The target is an HTH LytTR-type domain-containing protein from Lactobacillus.

Target sequence: MQVEFKQDKQLKEDQLIIKAKKLTPEIEAALAFLEEKMAQKITVYQGSDVIILPLTSILFFETSDRHVWAHDREGSYLVKQTLRQLEANLPSDFDRASKSALVNCRQINAVKRSIMGCELGFTASYKKVFVSRRYYQTLISHLHEMR

Starting binder sequence: SELVEELVKAVSELMSIIDESDDDPEAMKKVVKRLEKVLKLLEDEDKDFEVEASYSGVIETLSLKEFIDQVKSYIKFVKKDIEEEELEEEEEEQ

Computed backbone of the complex, before any changes:
């Protein structure tokens, strides 16, 4: 197997590409190791506990009670970054649903329209996020591009 | 009832004002207070009454109880947006 580095300053995100005739157990193991080492993480807080969460596990970030919270399937955790800071640094999978919410588009499994607007549902979770009228079209376009 | 119908229409009108005021937290707070007053009036009515509500191209027929519950959820959502706008303003002042 040959290993090659190619710089491309036009990329919006770094890429790791393995080209092979077929997927072997050795290539699967290499992919899993690289995904683990390259996984983006975020530091969150629960009481006095400091917790490091993978960004892939986060459903959304939301402002509530004058704090920013990260939500996964298990709970909610204090984030010491502002939504503006998060928006500037999060991978492109995250998008604004409203002034107060950033959502992980890979975790959205339902979009429901109602008389009160649009509501997002998330994989294996009861949690919901409203989408404001301002952000609706951009978010829907993003979801369409990912499918 | 004519009163319930007028109050449901008032909710839609207030939601439209919120859409137009999304960068002005003081204006949004005033609209939220008006929504809360309308909600109190609706809570005195028969919860099994069916209402037709519309907003932004969506039309639904639902019980008054369901409508009230949805308005309560909408108010919570708007308050979170107000809080974020206020936090952003405080950040800019520092």
């Amino acid at each position: 197997m040959q290993v090659e580095f190619k710089q491309d300053k036009q990329l919006k995100e770094d890429q790791l590409i393995i080209k092979a005739k077929k997927l072997t157990p050795e290539i699967e193991a290499a992919l899993a190791f690289l995904e683990e080492k390259m996984a983006q993480k975020i530091t969150v807080y629960q009481g006095s506990d400091v917790i490091i969460l993978p960004l892939t596990s986060i459903l959304f970030f939301e402002t509530s009670d004058r704090h920013v919270w990260a939500h996964d399937r298990e709970g909610s955790y204090l984030v010491k970054q502002t939504l503006r800071q998060l928006e500037a640094n999060l991978p492109s999978d995250f998008d604004r649903a409203s002034k107060s919410a950033l959502v992980n588009c890979r975790q959205i499994n339902a979009v429901k329209r109602s008389i009160m607007g649009c509501e997002l549902g998330f994989t294996a979770s009861y949690k919901k996020v409203f989408v404001s009228r301002r952000y609706y079209q951009t978010l829907i376009s993003h979801l369409h591009e990912m499918r | 009832s004519e009163l319930v119908e007028e109050l449901v229409k008032a909710v839609s009108e207030l939601m439209s004002i919120i859409d137009e005021s999304d960068d002005d937290p003081e204006a949004m707070k005033k609209v939220v207070k008006r929504l809360e007053k309308v909600l109190k009036l609706l809570e005195d009515e028969d919860k099994d009454f069916e209402v037709e509500a519309s907003y932004s191209g969506v039309i639904e027929t639902l019980s008054l109880k369901e409508f009230i519950d949805q308005v309560k959820s909408y108010i919570k959502f708007v308050k979170k947006d107000i809080e974020e706008e206020e936090l952003e303003e405080e950040e800019e002042e520092q």

All structures and binding effects described here are computed predictions, not measurements.

## Round 1: F77H

Phe77, in the binder's third helix, lies against target Ser98, Phe130 and Ser132. With F77H, the design ranks about the same, and the starting sequence remains the current lead. Histidine keeps only the Phe130 contact, but its flat ring may be an adequate substitute.

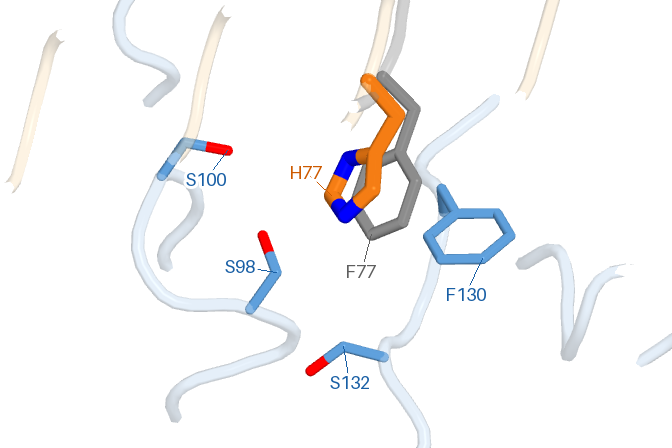
F77H near target Ser98, Phe130 and Ser132, with the old side chain gray, the new one orange and target residues blue. In every panel, a dashed line is a polar contact in that particular model; the text goes by what most predictions agree on, which may be fewer bonds.

## Round 2: E60K

E60K reverses the charge of a second-strand residue that touches target Ile115. The mutation is computed to be neutral and is not kept. Lysine also touches Ile115, suggesting that the side chain's hydrocarbon stretch matters more than its charge.

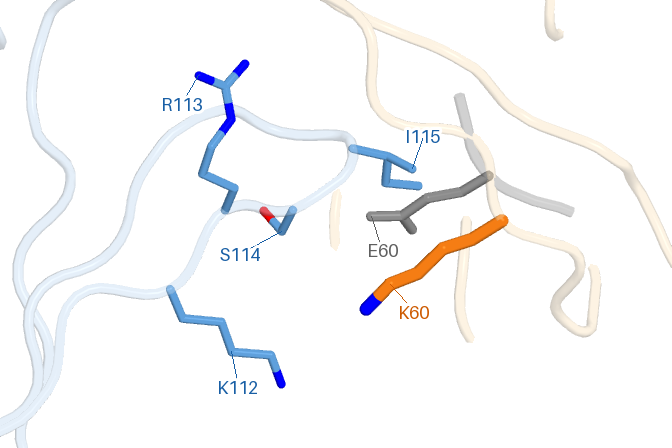
E60K with target Arg113, Ser114 and Ile115.

## Round 3: M15F, E88R, E90N

Met15, in the first helix, contacts target Met116. In the third, Glu88 forms salt bridges with target Arg84 and Lys99, and Glu90 with Arg66. Together, M15F, E88R and E90N underperform in silico. Phe15 still meets Met116, but Arg88 puts positive charge beside Arg84 and Asn90 only grazes Arg66. Lost charge pairing is a plausible cause.

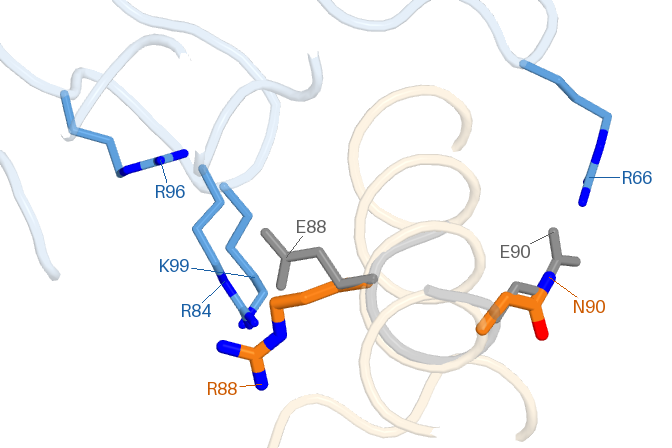
E88R and E90N with target Arg66, Arg84 and Lys99.

## Round 4: F67Y

F67Y adds a hydroxyl to a third-helix ring resting against target Ile115 and Met116. This design ranks better and becomes the current lead. Tyrosine keeps both hydrophobic partners and shows no new hydrogen bond to the target, so the contacts leave the gain unexplained.

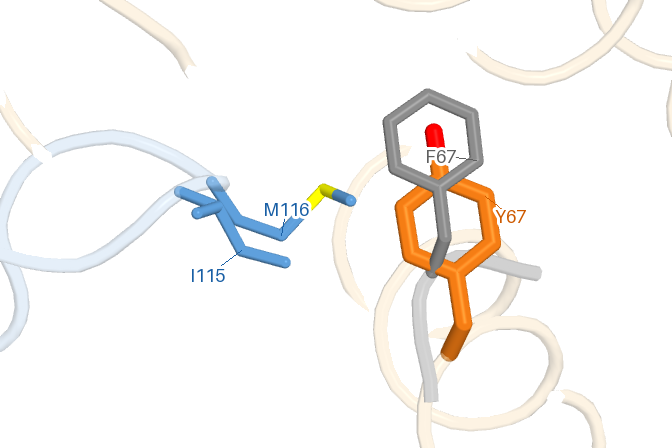
F67Y with target Ile115 and Met116.

## Round 5: Y74F

Farther along that helix, Y74F removes the hydroxyl from a ring touching target Met116. The mutation is computed to be unfavorable. Phenylalanine still reaches Met116, and no lost contact accounts for the decline.

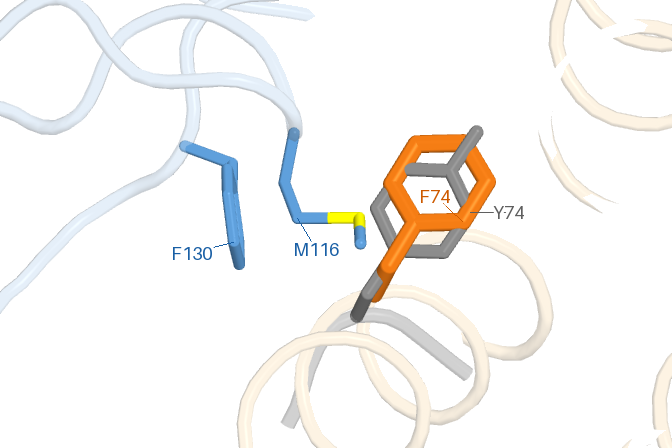
Y74F with target Met116 and Phe130.

## Round 6: E5A, V58E, L62V

Glu5, in the first helix, has no stable target partner. On the second strand, Val58 touches target Arg113 and Ser114, and Leu62 touches Ile115. The combination of E5A, V58E and L62V ranks far worse. None of the new residues holds a contact, and binder Glu60 loses Ile115. Introducing a charge and shortening a hydrophobic side chain probably loosens the strand from this target loop.

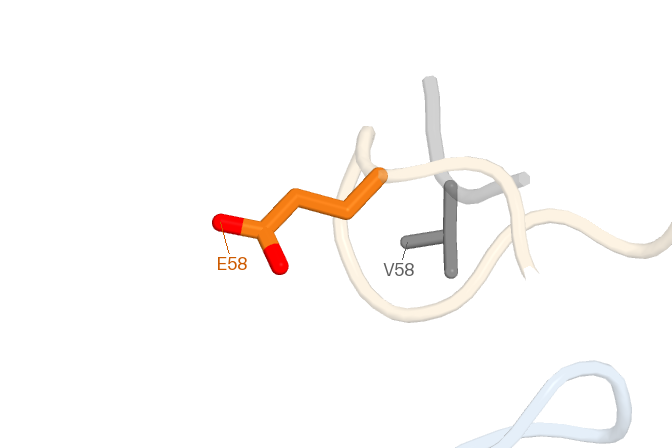
V58E, with the old binder overlaid on the new pose and no target residue near enough to draw.

## Round 7: F77N

F77N puts a small amide in place of the ring lying against target Ser98, Phe130 and Ser132. It underperforms the current lead in silico. Asparagine retains only Phe130, as histidine did, so the difference may lie in the broader surface a ring offers.

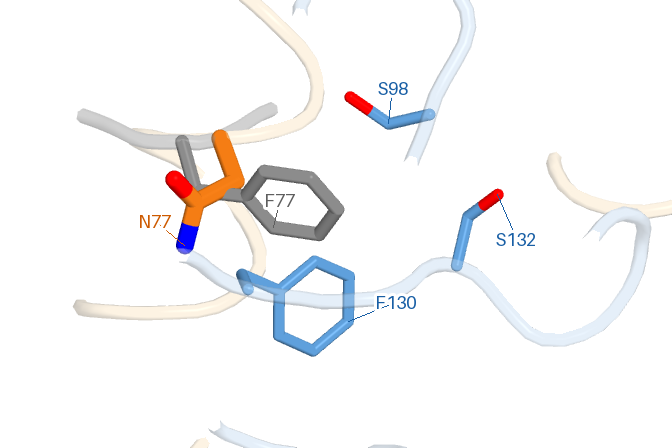
F77N with target Ser98, Phe130 and Ser132.

## Round 8: F77Q, E85L, E89A

F77Q replaces the same ring, E85L removes a salt-bridge partner of target Lys99, and E89A alters a third-helix residue with no persistent contact. The set ranks worse. Gln77 touches Phe130 and hydrogen-bonds to target Ser98 and Ser100, while Leu85 scarcely reaches Lys99. The new bonds may not repay the loss of the ring and the charge pair.

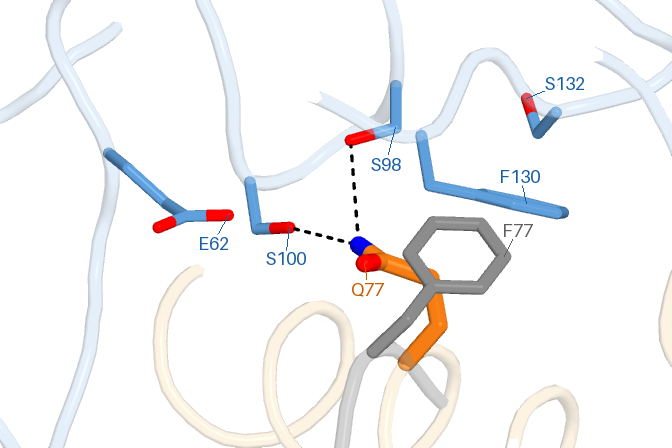
F77Q with target Ser98, Ser100, Phe130 and Ser132.

## Round 9: A53V

A53V enlarges a first-strand residue that touches target Ile115. The mutation is computed to be strongly unfavorable. Valine keeps that contact, but binder Val58, Glu60 and Tyr67 lose target Ser114, Ile115 and Met116, respectively. The branched side chain probably crowds a tight space and shifts the loop out of place.

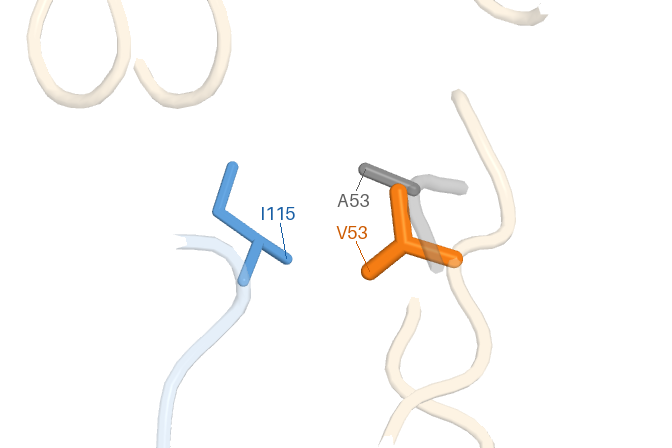
A53V with target Ile115.

## Round 10: K80S, D81F, E88Y

In the third helix, Lys80 pairs with target Glu62, Asp81 hydrogen-bonds to Ser98 and Ser100, and Glu88 pairs with Arg84 and Lys99. With K80S, D81F and E88Y, the design ranks far worse. Its position on the target cannot be predicted reliably, so new contacts are unknown. Removing so much polar anchoring at once is a likely cause.

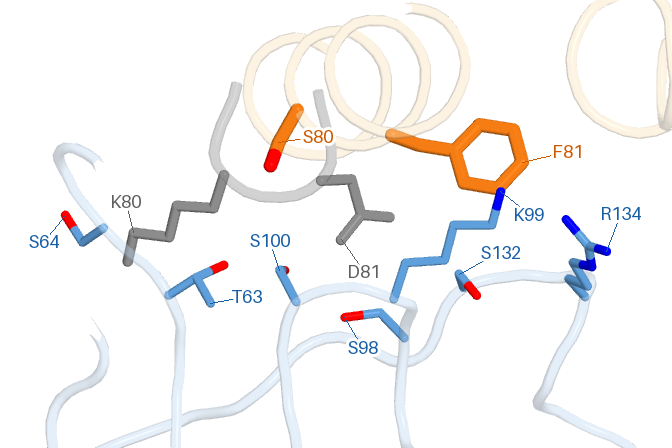
D81F and K80S with target Ser98, Lys99 and Ser100.

## Round 11: A53F, E90L, E91W

Ala53 sits against target Ile115, while Glu90 and Glu91 form salt bridges with target Arg66 and Arg84, respectively. A53F, E90L and E91W together underperform by a wide margin in silico. Phe53 touches Ile115, Leu90 has no lasting partner, and Trp91 meets target Thr82. As with A53V, binder Val58 loses Ser114 and Tyr67 loses Met116, so crowding may compound the loss of the salt bridges.

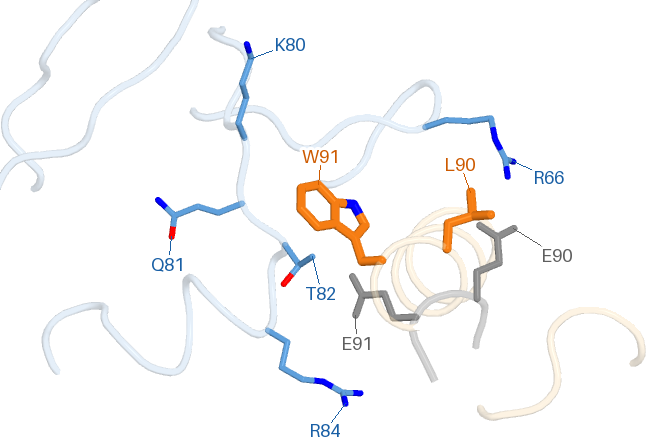
E91W and E90L with target Arg66, Thr82 and Arg84.

## Round 12: E83R

Glu83, in the third helix, hydrogen-bonds to the backbone of target Asp65 and Arg66, close to Asp65's negative charge. E83R is computed to be highly unfavorable. Arginine loses those bonds and only brushes Arg66. Its side chain cannot accept hydrogen bonds from backbone amides, which apparently matters more than relieving repulsion.

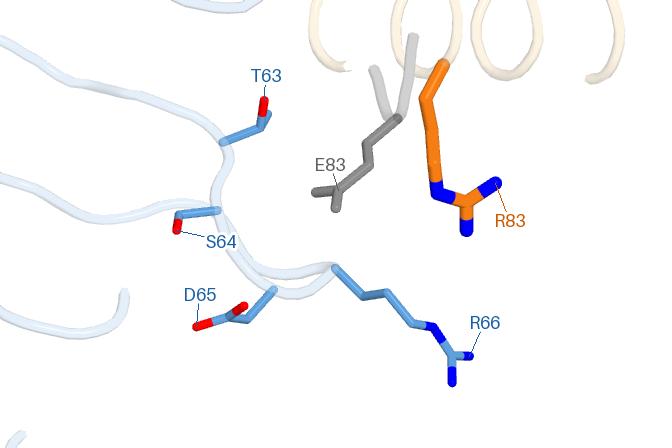
E83R with target Asp65 and Arg66.

## Round 13: D19E

D19E lengthens a first-helix acid that touches target Arg133. The ranking is essentially unchanged, and the current lead stands. Glutamate forms a salt bridge with Arg133, but this may be too solvent-exposed to add much.

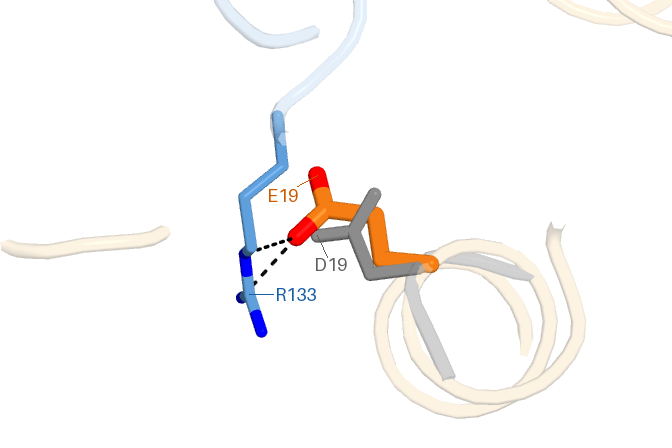
D19E with target Arg133.

## Round 14: V58P, E60L, E88Y

Val58 contacts target Arg113 and Ser114, Glu60 touches Ile115, and Glu88 pairs with Arg84 and Lys99. Combining V58P, E60L and E88Y gives a design that ranks far worse. Pro58 loses steady contact, Leu60 keeps Ile115, and Tyr88 leans on Arg84 without a salt bridge. Proline, lacking a backbone amide hydrogen, may distort the strand, though the lost charge could also contribute.

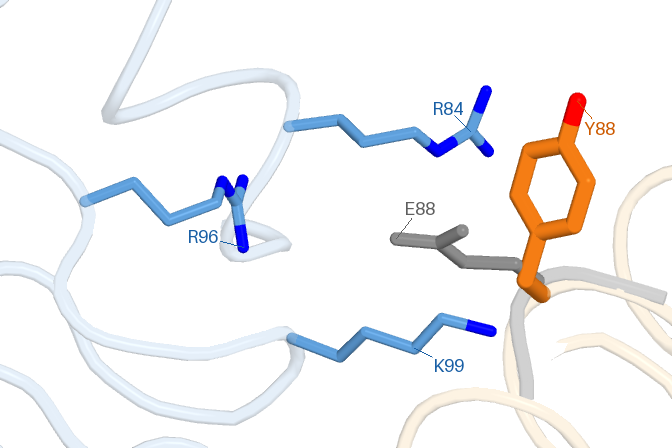
E88Y with target Arg84 and Lys99.

## Round 15: Y74L, D81N, E84L

Tyr74 touches target Met116, and Asp81 hydrogen-bonds to Ser98 and Ser100. Binder Glu84 hydrogen-bonds to target Thr63 and nestles among Leu83, Lys99 and Ser100. Y74L, D81N and E84L jointly underperform badly in silico. Leu74 keeps Met116, but Asn81 retains only a bond to Ser100, and Leu84 touches only Lys99. The depleted hydrogen-bond network is a likely contributor.

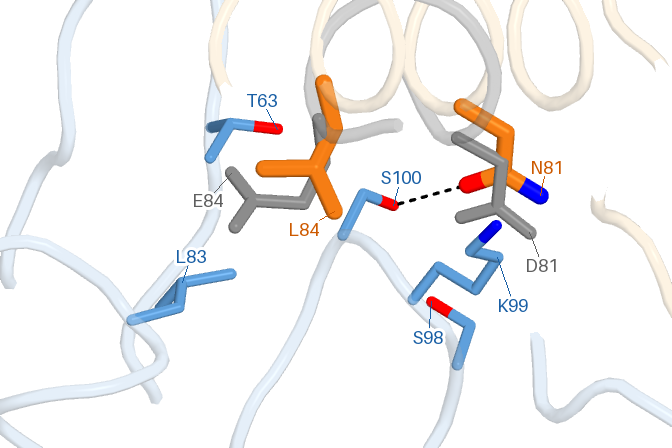
E84L and D81N with target Thr63, Ser98, Lys99 and Ser100.

## Round 16: E84Q, E85S, E88D

Binder Glu84 hydrogen-bonds to target Thr63, Glu85 pairs with Lys99, and Glu88 with both Arg84 and Lys99. The design carrying E84Q, E85S and E88D outperforms in silico and becomes the current lead. Gln84 preserves the Thr63 bond, Ser85 hydrogen-bonds to Lys99, and Asp88 keeps the Arg84 salt bridge. Binder Glu91 also gains a hydrogen bond to target Thr82. Thinning the helix's dense negative charge while keeping its partners may help, but no single mutation can be credited.

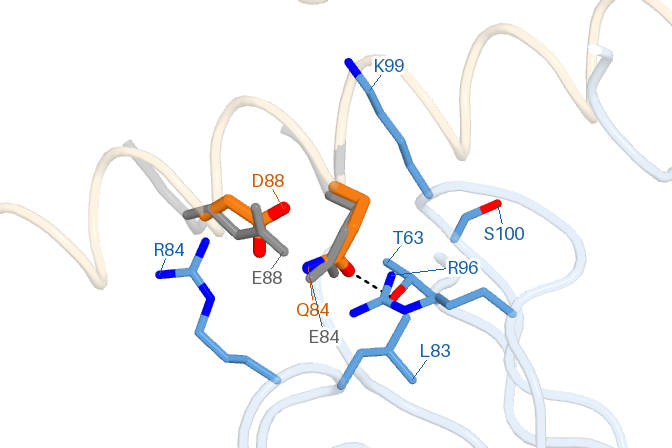
E84Q and E88D with target Thr63, Arg84 and Lys99.

## Round 17: S56P, L62I, E92R

Ser56, in the loop between the strands, makes a backbone hydrogen bond to target Arg113. Leu62 touches target Ile115, and Glu92, near the binder's C-terminus, pairs with Arg84. As a group, S56P, L62I and E92R are computed to be unfavorable. Pro56 keeps the backbone bond, but Ile62 makes only glancing contact with Ile115 and Arg92 sits near Arg84. Looser packing and charge repulsion could both contribute.

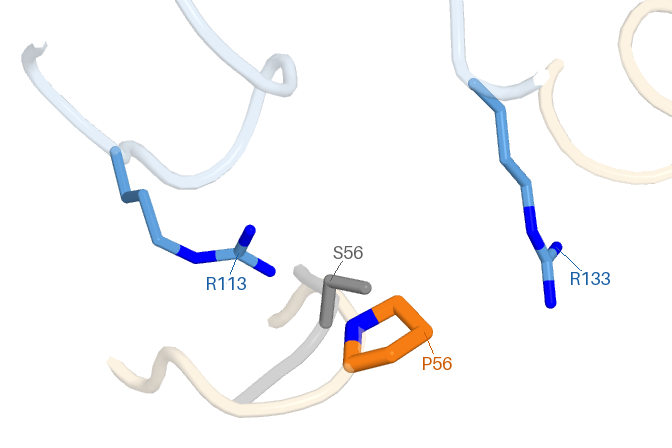
S56P with target Arg113 and Arg133.

## What the target wants

The best design comes from round 16 and carries F67Y, E84Q, E85S and E88D. It ranks far better than the start, with a confidently predicted interface.

Final binder sequence: SELVEELVKAVSELMSIIDESDDDPEAMKKVVKRLEKVLKLLEDEDKDFEVEASYSGVIETLSLKEYIDQVKSYIKFVKKDIEQSELDEEEEEQ

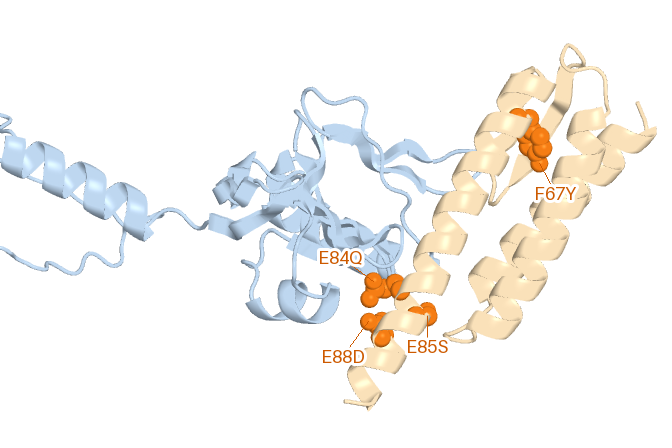
The final complex, with the target pale blue, the binder pale orange and side chains that differ from the start as orange spheres.

Around the target loop bearing Ile115 and Met116, the predictions favor a close hydrophobic fit: a small alanine at binder position 53, valine at 58, leucine at 62, and tyrosines at 67 and 74. Position 77 does best with a flat ring against target Phe130. Position 60 tolerates either charge, and position 19 either acid.

Along the rest of the third helix, they favor polar side chains. Glu83 engages the target backbone at Asp65 and Arg66, while Asp81, Gln84 and Ser85 hydrogen-bond to the target patch around Thr63, Ser98, Lys99 and Ser100. Lys80 complements target Glu62, and acids at 88, 90 and 92 complement Arg84 and Arg66. Apart from Glu83, support for these polar residues comes from combined mutations, so individual preferences are less certain.

The predictions argue against bulk at position 53, disturbing the second strand's packing, placing positive charges beside the target's arginines, and trading the helix's polar anchors for hydrophobic side chains.